User: Which surface of the target does this binder cover?

Advisor: It covers a patch of helix, strand and loop on SurE, a 5'-nucleotidase from Haloarcula marismortui. The 72-residue minibinder lays two helices against it. All structures and binding effects here are inferred by computation, not observed.

User: The target sequence is: MDEPTILLTNDDGIESAGLRAVYDGLSTVGDVTAVAPAEDQSAVGRAISHEVTVHEHELGYAVEGTPSDCVVAGLEALVTDTDLVVAGCNRGANLGAYVLGRSGTVSAAVEATFFDVPAMAVSMYIPVREDAAFADIEANGDSYREAAKATTYLADHAVDAGVFEQCDYLNINAPVAEWGDAQMTVTRPSHLYEMDAEQDGDAVTLHDRIWEHMADGDIPDPEGTDRRAVVDGKVSVSPLTAPHTTEHHEALDAIAETYEPDDGGEAAD

The starting binder is: SRAERRAAYQQRMDELSDQFQEIMAGFPREIEEAGGEEQEAVKQEYREKFKQFFEAYNQFFAQFEAAERADQ

Folding the sequences together gives this model.
């Protein structure tokens, strides 16, 4: 396509440095309108509202709502004929299969896929290691250069090349620019999952032990995973599908056939 | 062995990543070199390249999931 119409959203809010960096990059290859939350909406997943308030903004629209609200309002009311939805750039990586349902950034991309619009979620990995090279990274606009470059490259060519005929959306994780120039690699989300919990009285603390591995720089993830690629200083591109798949299960069909939908609930009355 | 299967899997994933990057790098060059109506032929060629890539990627990913379940 000669100049795609791009809807840009995020979960960090329309004023975030990450959104501006991606907006500037995408504007070199497309007609970009930002439709993004007025305030930070981290950790809301795919929450959706009944009604939202929209305000004009120099980049497009600020929405009093969630990232999913922004995608729906943008695609169905505010931006006509959108060719591509981009969510990002998130401050902080979105790595691993378990994160895909939690991330507002990923959730915005997923929302777009149900409208049959190609989508990309883009996040920036801020190294958790404490060596001197990364101790003072402030995550300003220049920090997002690798994320913006990778996103712009894919937006410029991927739709016309047919990438989205084979996947619903791309999940992109790029290292901070302070790490250096990054190569791009195709990955899958890591299936590593090491959540833990510790109770102290009435309080339960939840631990994501994967971040301890990342802080040590000695992760168990193999080559080809998103986490390995990003820790090695590469841009990770994971092609994904949005609808959950199903499997035919003959034993389950047989079990379902014996289920009696009687009025046993009356006994509970 | 389990270690040998993991090493072979990692090597295959590296090959798939190199394939993807080669296709992506080639597309903008060839589309720029194509004039006018020749661009549609280049687009069709790259659609086929990506179709073949994603078939291989999805097939290998399905094999990986099956192997991981068998190891549990």
């Amino acid at each position: 396509m000669d100049e795609p119409t791009i809807l840009l959203t995020n979960d960090d809010g329309i004023e975030s440095a990450g959104l501006r960096a991606v907006y500037d990059g995408l504007s070199t290859v497309g007609d970009v309108t930002a439709v993004a939350p007025a305030e930070d909406q981290s950790a809301v997943g795919r929450a959706i509202s009944h009604e939202v308030t929209v305000h004009e903004h120099e980049l497009g629209y600020a929405v009093e709502g969630t990232p999913s609200d922004c995608v729906v309002a943008g695609l169905e009311a505010l931006v006509t004929d959108t060719d591509l939805v981009v969510a990002g750039c998130n401050r902080g990586a979105n790595l691993g299969a378990y994160v895909l349902g939690r991330s507002g950034t990923v959730s915005a991309a997923v929302e777009a896929t149900f409208f049959d619009v190609p989508a990309m979620a883009v996040s920036m990995y801020i190294p958790v290691r404490e060596d001197a090279a990364f101790a003072d990274i402030e995550a300003n606009g220049d920090s997002y250069r690798e994320a913006a470059k990778a996103t712009t490259y894919l937006a410029d060519h991927a739709v016309d090349a047919g990438v989205f005929e084979q996947c619903d959306y791309l999940n992109i994780n790029a290292p901070v620019a302070e790490w250096g120039d990054a190569q791009m690699t195709v990955t899958r989300p890591s299936h590593l999952y090491e959540m833990d919990a510790e109770q102290d009285g009435d309080a339960v603390t939840l631990h994501d032990r994967i971040w301890e591995h990342m802080a040590d720089g000695d992760i168990p993830d193999p080559e080809g995973t998103d986490r390995r690629a990003v820790v090695d200083g590469k841009v990770s591109v994971s092609p994904l599908t949005a609808p959950h798949t199903t499997e035919h299960h003959e034993a389950l069909d047989a079990i379902a056939e014996t289920y009696e939908p009687d009025d046993g609930g009356e006994a509970a009355d | 062995s389990r270690a040998e299967r993991r090493a072979a899997y990692q090597q295959r994933m590296d090959e798939l990543s190199d394939q993807f990057q080669e296709i992506m790098a080639g597309f903008p060059r060839e589309i720029e070199e194509a004039g006018g109506e020749e661009q549609e032929a280049v687009k069709q060629e790259y659609r086929e390249k990506f179709k073949q890539f994603f078939e291989a990627y999805n097939q290998f990913f399905a094999q990986f999931e099956a192997a991981e379940r068998a190891d549990q």

The first step is Met24Phe+Arg47Thr in the binder. What do those residues touch, and what happens?

Advisor: Met24 packs against target Tyr153 and hydrogen-bonds to it through its backbone. Arg47 bonds to the backbone of target Asp160 and Ala161 and forms a salt bridge with Glu165. The pair is predicted to bind better and becomes the baseline, the design to beat. Phe24 spreads across target Tyr153, Leu154, His157, Ala158 and Val163, while Thr47 keeps the Ala161 bond and rests against Glu165. Broader packing may outweigh the lost polar contacts, though neither replacement is tested alone.

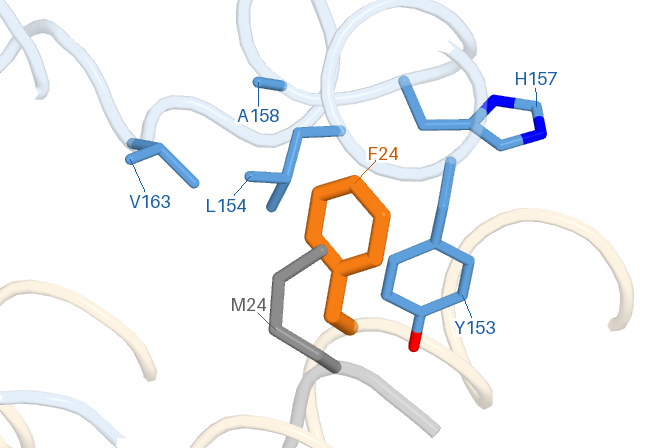
Met24Phe beside target Tyr153, Leu154, His157, Ala158 and Val163, with the old side chain gray, the new one orange and target residues blue. Each close-up shows one of several predicted models, with close polar atoms joined by dashes; only those that persist from model to model count as bonds in the text.

User: What about Glu65Asp?

Advisor: Binder Glu65 forms a salt bridge with target Arg188. Predicted binding is improved, and Asp65 is kept. The bridge persists, so a shorter side chain may hold it with less loss of flexibility.

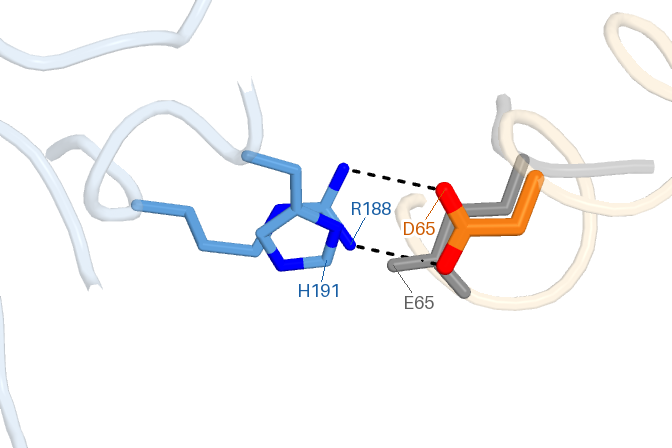
Glu65Asp with target Arg188 and His191.

User: How does Phe20Leu fare?

Advisor: Binder Phe20 lies against target Leu154 and Val186. The replacement is strongly disfavored by the calculation and is dropped. No reliable binding arrangement emerges, suggesting that leucine cannot fill the space the ring occupies.

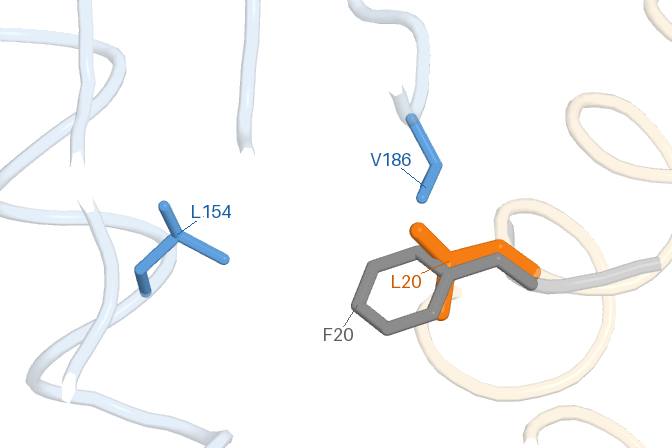
Phe20Leu with target Leu154 and Val186.

User: And Phe20Tyr+Lys51Arg?

Advisor: Alongside Phe20's hydrophobic contacts, binder Lys51 leans on target Gln166. This pair scores far below the baseline and is discarded. Again the binder cannot be placed with confidence. A hydroxyl may be unwelcome among nonpolar neighbors, but Arg51 could also contribute.

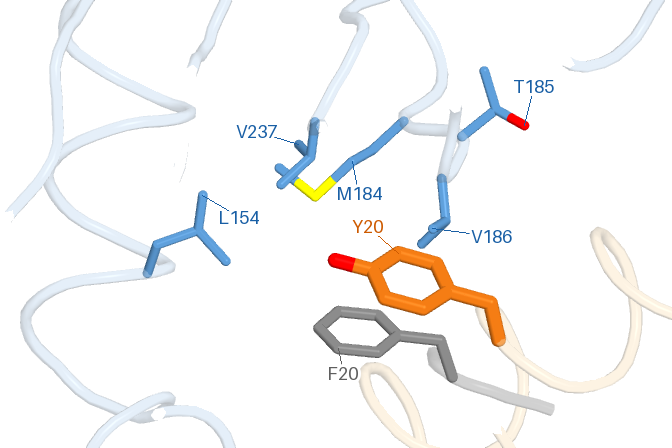
Phe20Tyr with target Leu154, Met184, Thr185, Val186 and Val237.

User: What does Pro28Ala do?

Advisor: Binder Pro28 touches target His157. The predicted effect is positive, so Ala28 joins the baseline. It touches the same histidine, and the gain may instead come from alanine suiting a helix better than proline does.

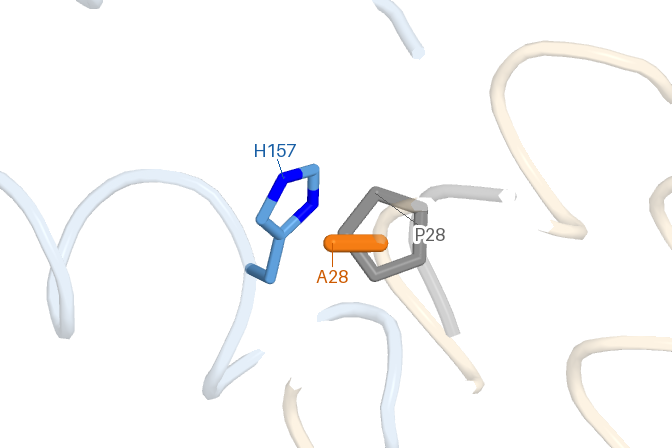
Pro28Ala with target His157.

User: What happens with Tyr57Phe?

Advisor: Binder Tyr57 packs against target Val186, Thr187 and Pro239 and hydrogen-bonds to the Thr187 backbone. Predicted binding is essentially unchanged, and tyrosine stays. Phe57 loses the bond but keeps the packing, so the ring appears to matter more than the hydroxyl.

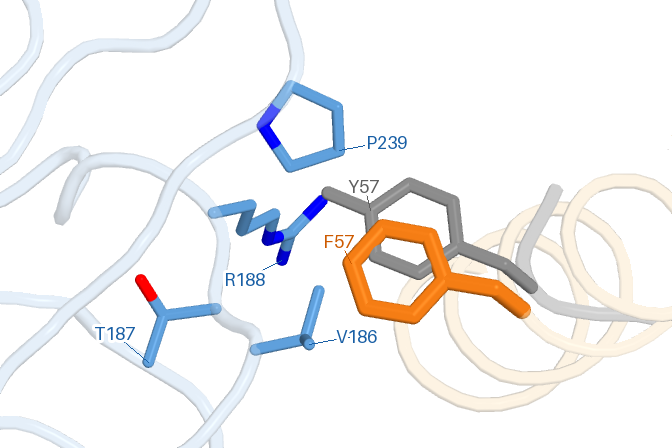
Tyr57Phe with target Val186, Thr187, Arg188 and Pro239.

User: How about Gln21His+Phe54Gly?

Advisor: Binder Gln21 bonds to the backbone of target Met184, and Phe54 covers target Val163, Gln166 and Pro239. The variant is predicted to bind worse and is set aside. His21 bonds to target Tyr153 instead, while Gly54 makes no lasting contact. Losing the ring and putting glycine in a helix are plausible costs, but His21 may share responsibility.

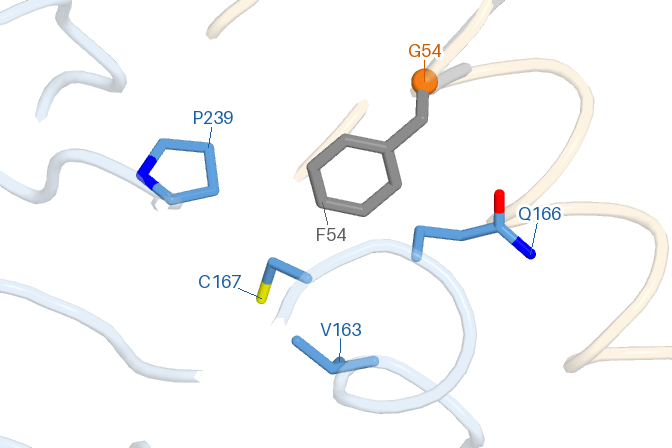
Phe54Gly with target Val163, Gln166, Cys167 and Pro239.

User: What comes of Ser17Thr?

Advisor: Binder Ser17 sits against target Thr185, hydrogen-bonding to it and to the Val186 backbone. The replacement is favored by the calculation and carried forward. Thr17 keeps these contacts. Elsewhere, binder Tyr9 and Phe64 gain packing on target Pro222 and Thr225, respectively, and Gln21 loses its bond. The added methyl may subtly change how the binder seats.

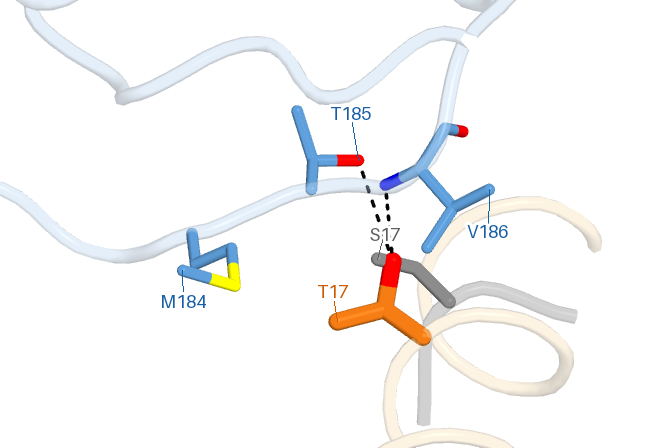
Ser17Thr with target Met184, Thr185 and Val186.

User: And Gln10Glu?

Advisor: Binder Gln10 rests against target Glu223. Predicted binding is reduced, so glutamine remains. Glu10 keeps the contact but brings two negative charges together, and their repulsion is the likely cost.

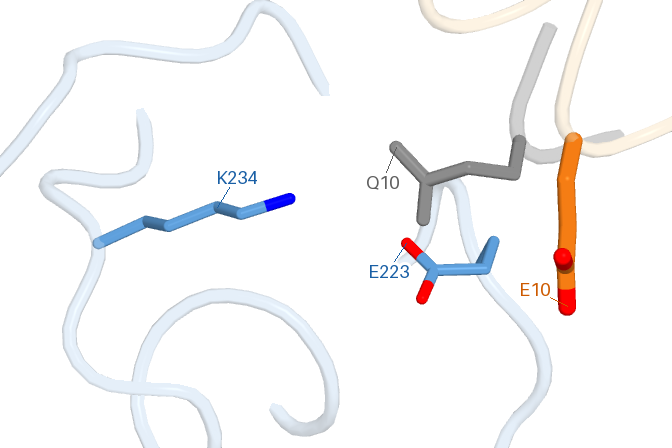
Gln10Glu with target Glu223 and Lys234.

User: What does Gln21Asn change?

Advisor: Binder Gln21 now only grazes target Tyr153 and Met184. The variant scores below the baseline and is not kept. Asn21 bonds to the Met184 backbone, but binder Phe61 loses target Thr187, and Phe64 loses target Arg188 and Pro222. Making that bond may shift the binder at the expense of distant packing.

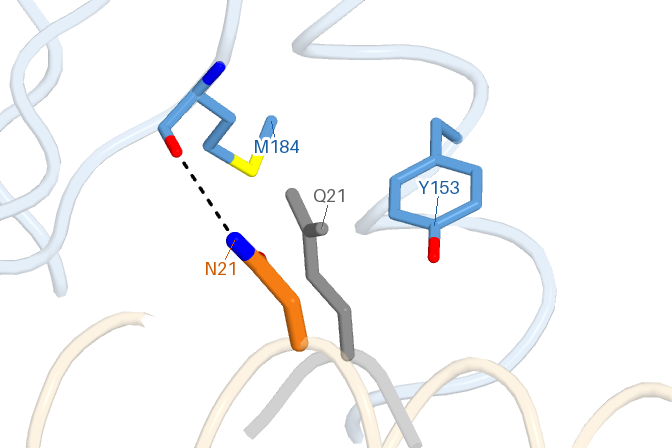
Gln21Asn with target Tyr153 and Met184.

User: How does Asn58Tyr turn out?

Advisor: Binder Asn58 has no consistent contact with the target. The predicted effect is strongly negative, and asparagine stays. Tyr58 makes no consistent contact either, while binder Tyr9, Phe61 and Phe64 each lose some packing. The contacts do not explain why this position has such reach.

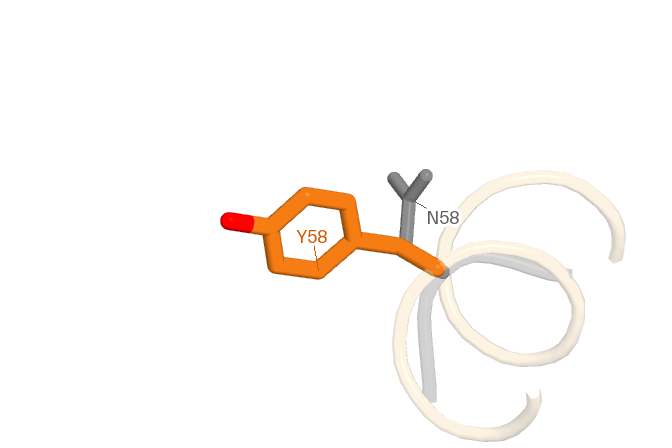
Asn58Tyr, with no target residue near enough to draw.

User: What if Gln21Asn+Tyr57Phe are combined?

Advisor: In the baseline, binder Gln21 brushes target Tyr153 and Met184, while Tyr57 has its packing and its bond to target Thr187. The combination is disfavored by the calculation and dropped. Asn21 bonds to the Met184 backbone and Phe57 keeps only the packing, while binder Thr17 loses its bond to target Val186. The separate steps point to Asn21 as the likelier cause.

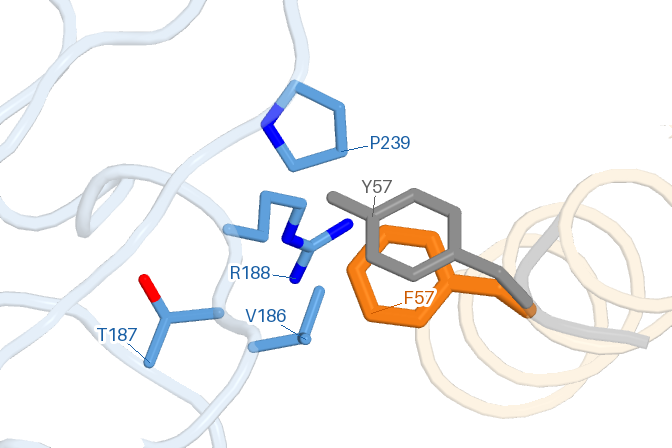
Tyr57Phe with target Val186, Thr187, Arg188 and Pro239.

User: What about Phe64Tyr?

Advisor: Binder Phe64 nestles against target Arg188, Pro222 and Thr225. The variant is predicted to bind far worse, so phenylalanine is retained. Of those partners, Tyr64 keeps only Pro222, suggesting that the hydroxyl fits poorly and displaces the ring.

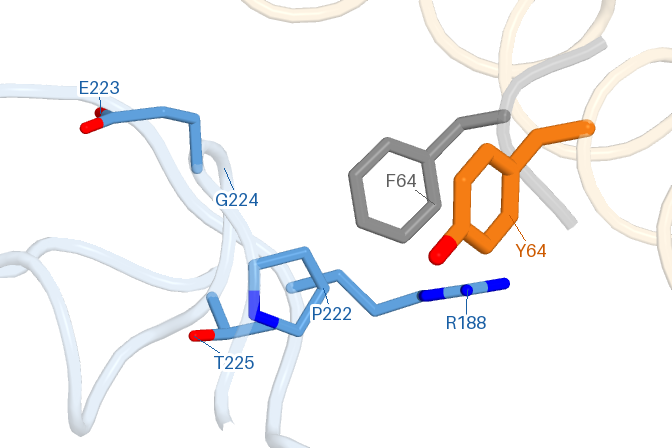
Phe64Tyr with target Arg188, Pro222, Glu223, Gly224 and Thr225.

User: And Asp14Arg?

Advisor: Binder Asp14 makes no persistent target contact. Predicted binding is reduced, and the baseline stands. Arg14 only skims target Glu223, without a salt bridge, while binder Thr17 loses its Val186 bond and Thr47 and Phe61 lose some packing. An opposite charge nearby apparently does not make up for those losses.

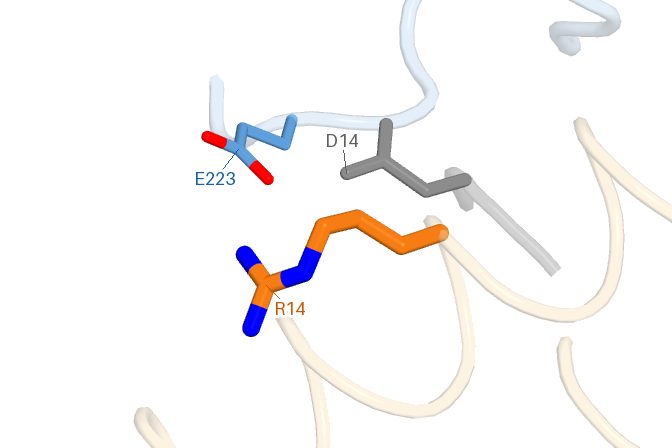
Asp14Arg with target Glu223.

User: What happens with Tyr57Phe+Phe61Asn?

Advisor: Binder Tyr57 packs and bonds as before, and Phe61 lies across target Thr187, Arg188 and Gly224. The pair scores far below the baseline and is discarded. Phe57 keeps its packing, but Asn61 scarcely reaches Arg188. Since Tyr57Phe alone makes little difference on an earlier baseline, losing the ring at 61 is the probable cause.

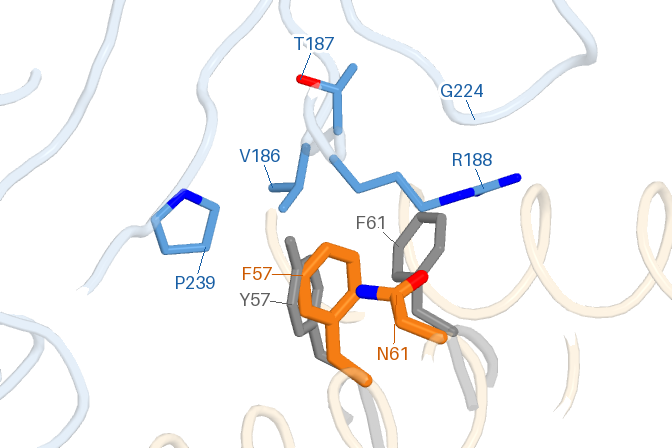
Tyr57Phe+Phe61Asn with target Val186, Thr187, Arg188, Gly224 and Pro239.

User: How does Thr47Pro+Phe50Trp fare?

Advisor: Binder Thr47 shares a backbone hydrogen bond with target Ala161 and touches Glu165, while Phe50 packs against target Ala161 and Val163. The predicted effect is strongly negative, and neither is kept. Pro47 touches Glu165 but loses the bond, as expected without a backbone NH. Trp50 bonds to the Ala161 backbone and packs against target Gly162 and Val163. Proline may distort the helix, or tryptophan may be too bulky; this step cannot separate them.

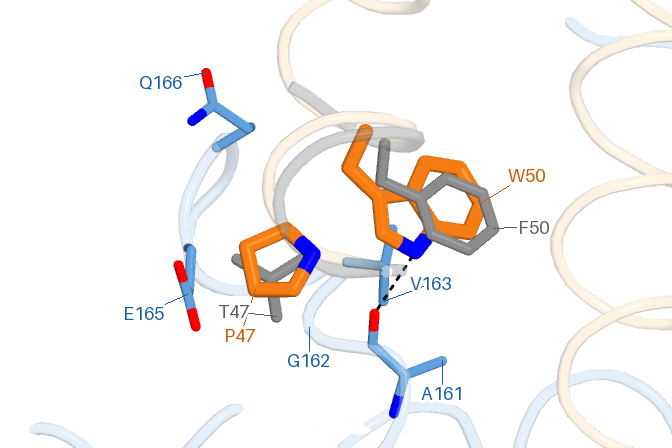
Thr47Pro+Phe50Trp with target Ala161, Gly162, Val163, Glu165 and Gln166.

User: Which design is best overall?

Advisor: The one carrying Ser17Thr+Met24Phe+Pro28Ala+Arg47Thr+Glu65Asp. It is predicted to bind far better than the start, with a confidently modelled interface.

Its sequence is: SRAERRAAYQQRMDELTDQFQEIFAGFAREIEEAGGEEQEAVKQEYTEKFKQFFEAYNQFFAQFDAAERADQ

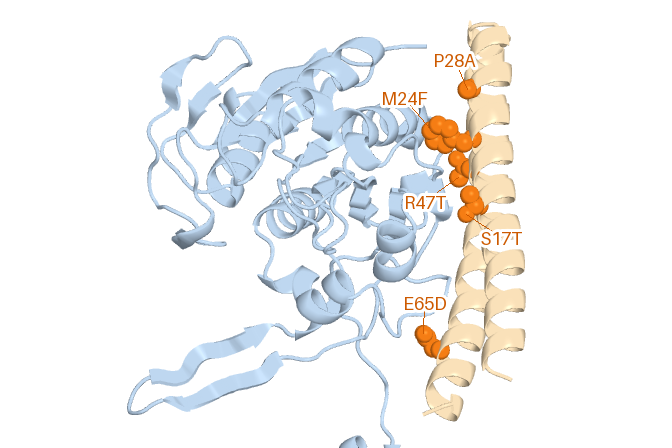
The final complex, with the target pale blue, the binder pale orange and side chains that differ from the start as orange spheres.

User: So what does this target want from a binder?

Advisor: The predictions favor a broad aromatic face. Binder Phe20 sits on target Leu154 and Val186, and Phe61 and Phe64 lie against the loops around target Arg188 and Pro222. Position 57 takes either tyrosine or phenylalanine. Phe24 on the target helix around His157, and Phe50 and Phe54 on target Val163, also appear to carry the interface, though their evidence comes from paired replacements.

Around those rings, the predictions favor compact binder residues: threonine at 17 bonding to target Thr185 and Val186, alanine at 28, and aspartate at 65 paired with target Arg188. Position 47 appears to suit a residue that preserves the backbone bond to target Ala161.

They argue against losing the rings at binder positions 20 and 61, adding a hydroxyl at 64, or placing a negative charge at 10 beside target Glu223. Arginine at 14, asparagine at 21 and tyrosine at 58 are disfavored too, so even positions that make little contact need care.